Mutating a nanobody against 6-carboxy-5,6,7,8-tetrahydropterin synthase

The target is bacterial 6-carboxy-5,6,7,8-tetrahydropterin synthase: MPQNPFICKKVSFEAGHRLPHHHSKCKNLHGHHYELEVMIGGPLSLDQQSSSYGMVADFHDLKHILKKHILEPWDHAFFVYEKDLELLNFLNSLPEHKTVVTPLPPTAEHLAQLAFNTLNQQMPQNWNLKIVRLYETPTCWAEVSNSLED

The starting nanobody, numbered sequentially rather than by an antibody scheme: QVQLVESGGGSVQAGGSLRLSCAASGSISSFIIMAWFRQAPGKGREGVAVITSRGTTYDAVKGRFTISQDNAKNTLYLQMNSLKPEDTAMYYCAAYATRSTYYQWFNEDWYDYWGQGTQVTVSS

This is the structural model for those sequences.
Amino acid sequence: MPQNPFICKKVSFEAGHRLPHHHSKCKNLHGHHYELEVMIGGPLSLDQQSSSYGMVADFHDLKHILKKHILEPWDHAFFVYEKDLELLNFLNSLPEHKTVVTPLPPTAEHLAQLAFNTLNQQMPQNWNLKIVRLYETPTCWAEVSNSLED
Amino acid sequence: QVQLVESGGGSVQAGGSLRLSCAASGSISSFIIMAWFRQAPGKGREGVAVITSRGTTYDAVKGRFTISQDNAKNTLYLQMNSLKPEDTAMYYCAAYATRSTYYQWFNEDWYDYWGQGTQVTVSS
Repeated sequence: MPQNPFICKKVSFEAGHRLPHHHSKCKNLHGHHYELEVMIGGPLSLDQQSSSYGMVADFHDLKHILKKHILEPWDHAFFVYEKDLELLNFLNSLPEHKTVVTPLPPTAEHLAQLAFNTLNQQMPQNWNLKIVRLYETPTCWAEVSNSLED
Repeated sequence: QVQLVESGGGSVQAGGSLRLSCAASGSISSFIIMAWFRQAPGKGREGVAVITSRGTTYDAVKGRFTISQDNAKNTLYLQMNSLKPEDTAMYYCAAYATRSTYYQWFNEDWYDYWGQGTQVTVSS
């Protein structure tokens, strides 16, 4: 076989953020409709006794993992850099606010890193997470992969 | 399994200070976040202070409390100054291990380990 196949799942969520060190409009509080693409590579399962026979990964299992570890914590959340103390103080003063704190400023690149690392920890060991791609707009995205060969 | 045990609670007059300790049975340097939560009678549990493995700290009581840790003693501390009657609560130590690279600091469901609590009572 020339190459193992892969599958891709796309999900979307709404979230806000700011980039406090940015010298442009991005340091204002603002939001995006984010789209996340996740690519899992082969090989195919050859276990004929499994419901996943002939699959790289079961789309239902992938959907569940994405829902639990990305969508539920991130949808309608506000991302805040852990050293952005002024914003942290404000958000903490709001009742029942969904705040997601990030180790670095919540750029598309860093959010893609967080998604990749979280999913890689939570997926079955036999799955091969190839790419996580996060769109801030239909045409602008950041990408993290397990390989830089291309 | 990590066990967390709080101590240092007690009764104090308004304006006084207390220092809480949280001893861990394992190395606290392996946690991404440690935090203090509190629960007043009839109220929900709320976050009070957070410290990250990178040394970032945050307190939710406008600078009156200081969270710190001593990795050599496997102990988390909460220095509470200028105490008010509304600070009366059961105080809990909590820790989050590496399961994610992002976090919700004051969502109690994100914390893996909890102590049994120590009571703080502030009288007027």

Every structure and binding outcome here is a prediction, and nothing has been measured.

The first variant makes three mutations in the nanobody's CDR3: S to T at position 100, T to D at 101 and Y to W at 102. It ranks higher and becomes the parent. Y102 lay against target P73, W74, V100, L114 and T118, hydrogen bonding to the backbone of H69. W102 covers the same largely hydrophobic patch and bonds to T118 instead. D101 settles against target P103, while position 100 still only grazes the target. The larger ring may help, but the three effects cannot be separated.

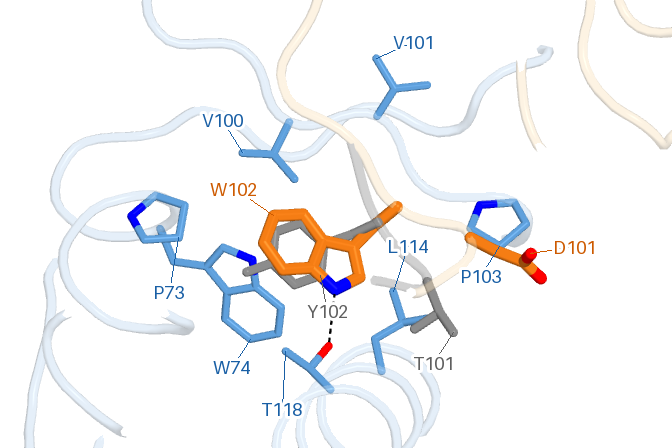
Y102W and T101D near target P73, W74, P103 and T118, with old side chains gray, new ones orange and target residues blue. Throughout, dashed lines are the polar contacts of just the one model drawn; the description keeps to bonds found in a majority of the models.

In CDR2, T to H at position 52 and Y to L at 58 give weaker predicted binding. H52 loses threonine's contact with target E82. L58 still touches target L88 but has no hydroxyl to hydrogen bond with N89. The nanobody's T56 also loses its bond to E82, so the cost may be spread across the loop.

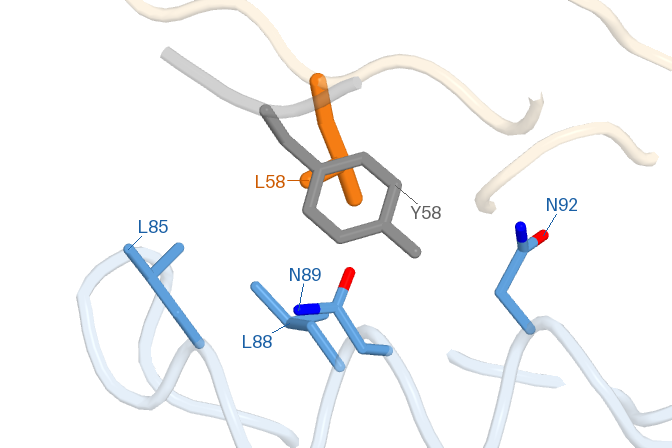
Y58L beside target L88 and N89.

With Y to R at position 58 alone, the variant ranks far lower. Arginine keeps the contact with target L88 and the hydrogen bond to N89, and even bonds to the L88 backbone, so the contacts do not explain the drop. Perhaps this helix suits a rigid, neutral ring better than a flexible, charged chain.

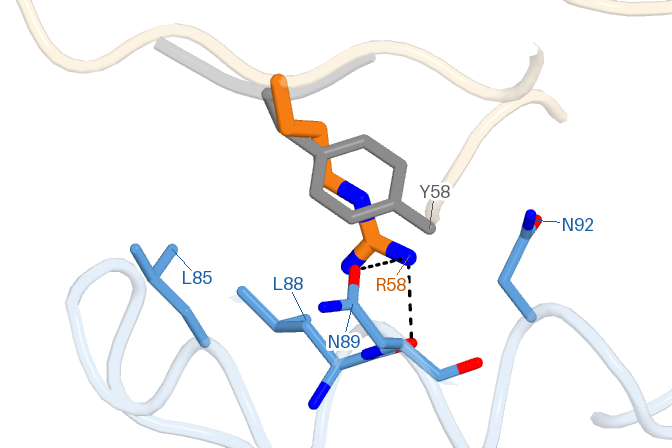
Y58R with target L88, N89 and N92.

Combining T to M at position 56, Y to L at 58 and D to Y at 101 is predicted to impair binding greatly. No reliable pose emerges. The mutations remove the hydroxyls that bonded to target E82 and N89 and put a bulky ring where aspartate met P103, any of which could matter.

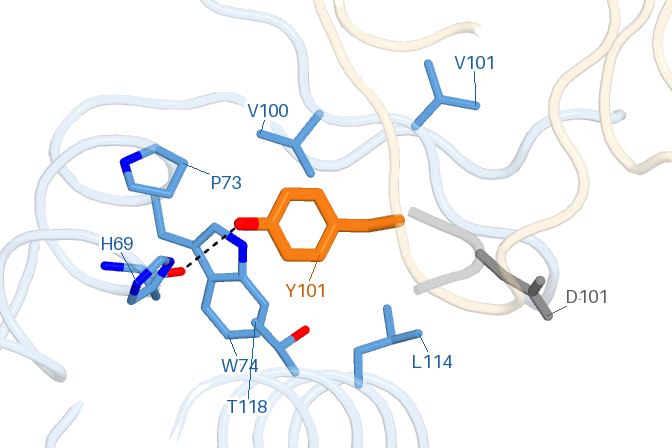
D101Y, shown with target W74, V101 and L114.

A variant with R to N at position 54 and W to H at 102 is expected to be a much weaker binder. Its placement is uncertain, leaving only chemistry to go on. Asparagine cannot replace the salt bridge from R54 to target E82, and histidine offers the patch around target W74 a smaller, more polar ring.

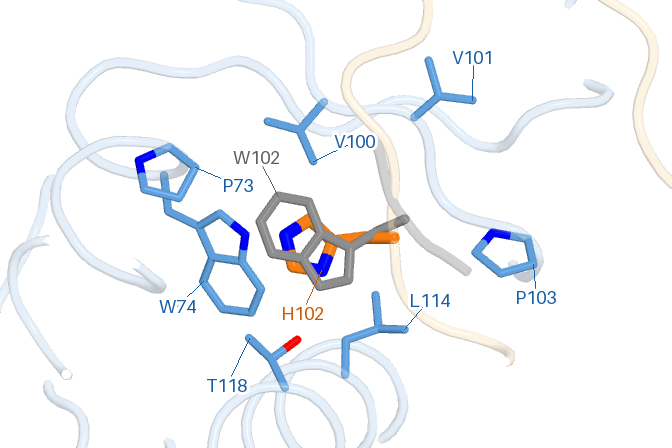
W102H near target P73, W74 and V100.

Next come I to S at position 32, in CDR1, and R to A at 99, in CDR3. The pair is predicted to improve binding and is carried forward. Neither residue at 32 makes lasting contact, and A99 gives up a backbone hydrogen bond to target Q121. The benefit may be indirect, through a resettling of CDR3. The nanobody's D101 moves from target P103 to lie against L114 and hydrogen bond with N117, while its Q104 bonds to the backbone of target P73.

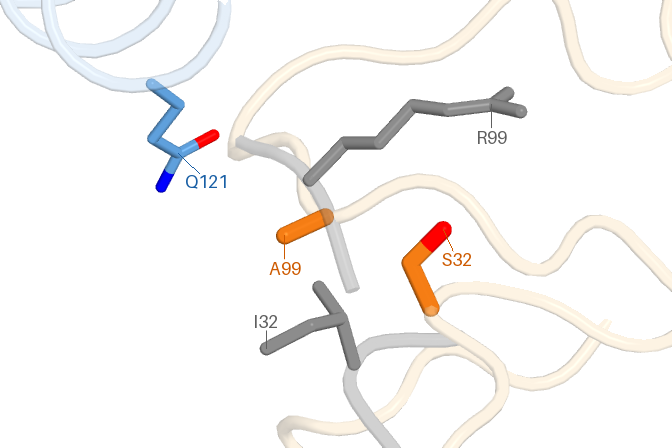
R99A and I32S, with target Q121.

W to F at position 105 leaves predicted binding about the same, and the parent keeps its tryptophan. W105 touches target E82, L88 and V101, whereas the smaller ring reaches only V101. The E82 and L88 contacts therefore seem dispensable here.

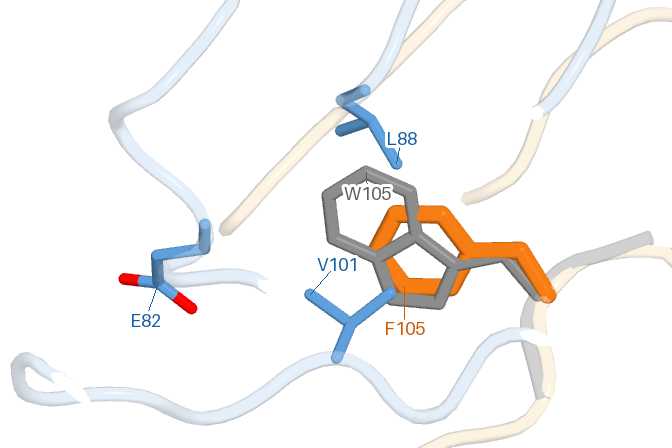
W105F among target E82, L88 and V101.

Predicted binding is much weaker with W to L at position 102. Leucine still meets target W74, L114 and T118, but it loses P73, V100 and the hydrogen bond to T118. Hydrophobicity alone appears insufficient, and the patch probably needs a broad ring that can also donate a hydrogen bond.

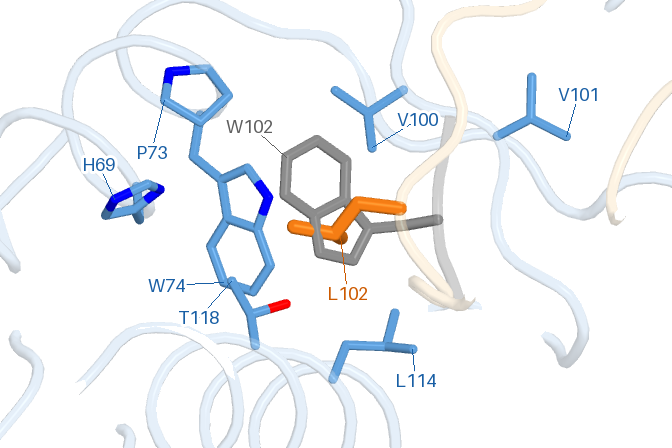
W102L among target P73, W74, V100, L114 and T118.

The variant carrying T to I at position 56, W to V at 102 and Q to N at 104 ranks far lower. It cannot be placed with confidence. Isoleucine lacks the hydroxyl that bonded to target E82, valine is even smaller than leucine, and asparagine may be too short to reach the backbone of target P73.

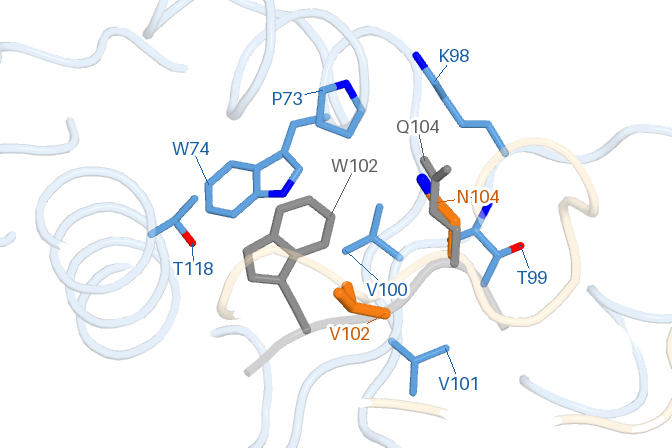
W102V and Q104N laid onto the parent's pose, near target P73, W74 and V100.

Pairing W to L at position 102 with F to I at 106 is predicted to impair binding severely. The parent's F106 rests on target N92, but the variant has no dependable pose to compare. Since L102 is costly by itself, this says little about I106.

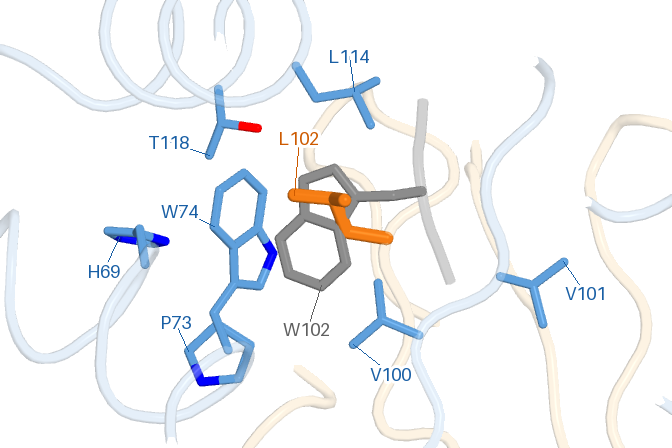
W102L with target H69, P73, W74 and T118.

Y to F at position 103 is expected to give a stronger binder, and this variant becomes the parent. Both residues hydrogen bond backbone to backbone with target V101, on a strand, which needs no hydroxyl. The new contacts arise elsewhere: the nanobody's F106 reaches target L88 and T99, and its W110 meets P73. Dropping the hydroxyl may let CDR3 sit more snugly.

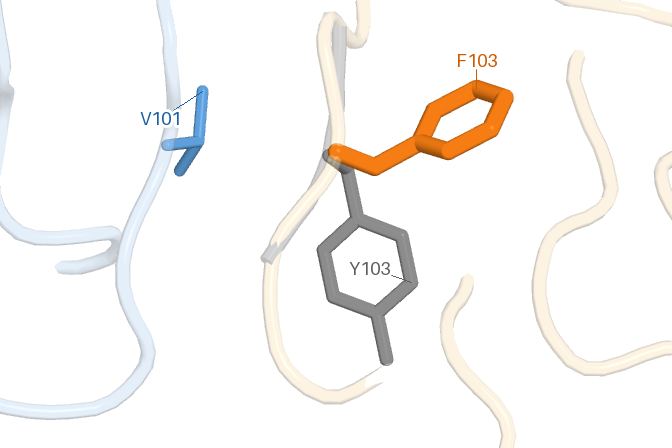
Y103F beside target V101.

Together, R to K at position 54, A to I at 99 and F to M at 103 rank far lower. Lysine keeps the positive charge yet loses arginine's salt bridge to target E82 and its contact with P103. I99, like alanine, only brushes target Q121. M103 preserves the backbone bond to target V101, but the nanobody's F106 leaves T99 and its W110 leaves P73. The salt bridge is a plausible cause, though it is not isolated.

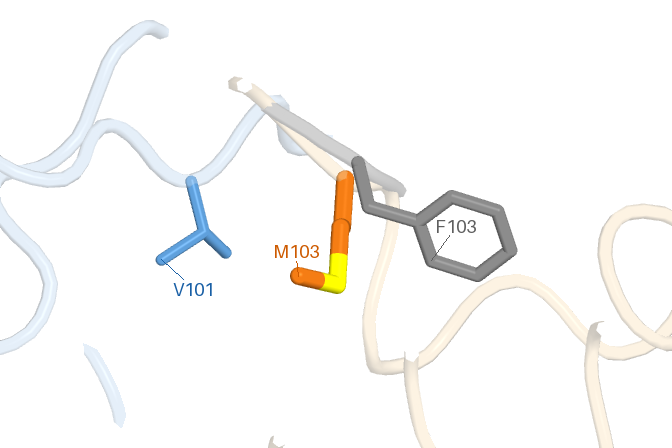
F103M next to target V101.

R to M at position 54, Y to L at 58 and F to Q at 106 make predicted binding much weaker. The pose is unreliable. The variant lacks the charge that paired with target E82, the hydroxyl that bonded to N89 and the ring that covered L88, N92 and T99.

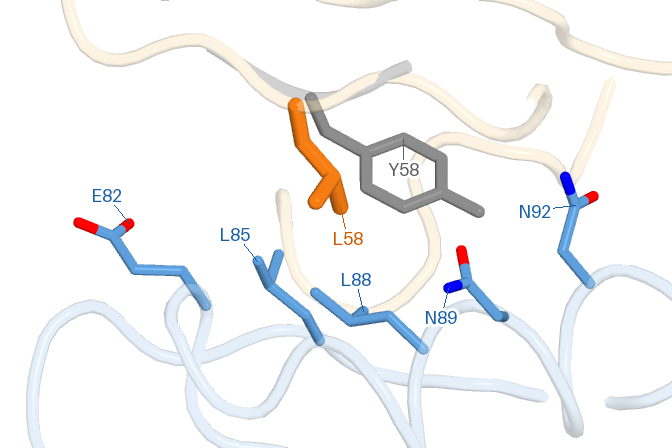
Y58L laid onto the parent's pose, with target L88, N89 and N92.

With D to K at position 101 and F to L at 106, the nanobody is expected to be a far weaker binder. K101 lies against target P103, abandoning L114 and the hydrogen bond to N117. L106 keeps only target N92. The nanobody's Q104 and W110 also both lose hold of target P73.

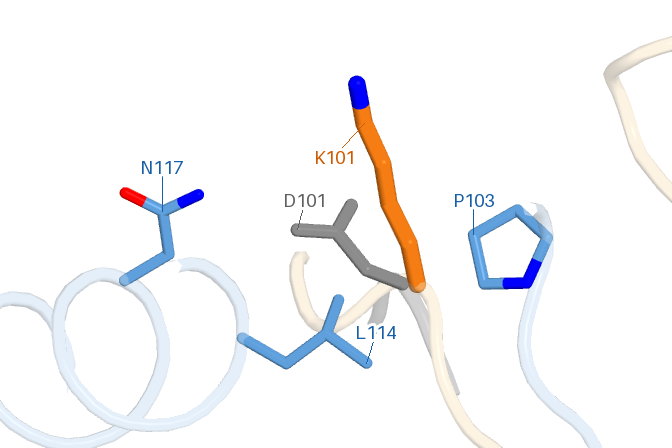
D101K near target P103, L114 and N117.

On its own, D to K at position 101 ranks far lower. Lysine again trades target L114 and N117 for P103, so this mutation could account for the previous drop without L106. A short, acidic hydrogen bond acceptor seems to fit beside N117 better than a long, positive chain.

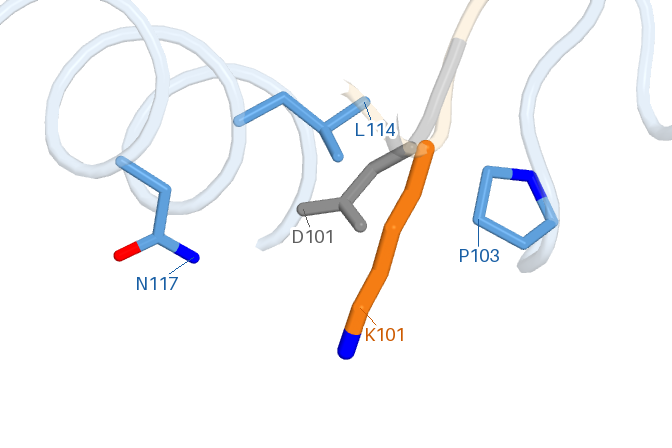
D101K as a single mutation, with target P103, L114 and N117.

The best design is the parent that gained F103. It carries S32, A99, T100, D101, W102 and F103, ranks far higher than the start, and has a confidently predicted interface.

Its sequence is: QVQLVESGGGSVQAGGSLRLSCAASGSISSFSIMAWFRQAPGKGREGVAVITSRGTTYDAVKGRFTISQDNAKNTLYLQMNSLKPEDTAMYYCAAYATATDWFQWFNEDWYDYWGQGTQVTVSS

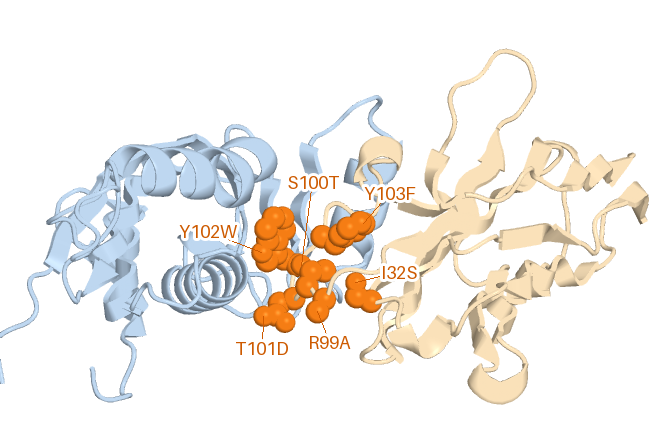
The final complex, with the target pale blue, the nanobody pale orange and the side chains that differ from the start as orange spheres.

The predictions favor a CDR3 with tryptophan at 102, covering target P73, W74, V100 and L114 and hydrogen bonding to T118. Beside it they favor aspartate at 101, bonding to target N117, and phenylalanine at 103, whose backbone pairs with target V101. Position 105 accepts either tryptophan or phenylalanine. In CDR2, they favor tyrosine at 58 against target L88 and N89.

Also worth keeping are the nanobody's R54 and T56, which hold target E82, its Q104 at target P73, and its F106 on target L88, N92 and T99, although these were only mutated in combinations. The clearest things to avoid, according to the predictions, are a smaller aliphatic side chain at 102, lysine at 101 and arginine at 58.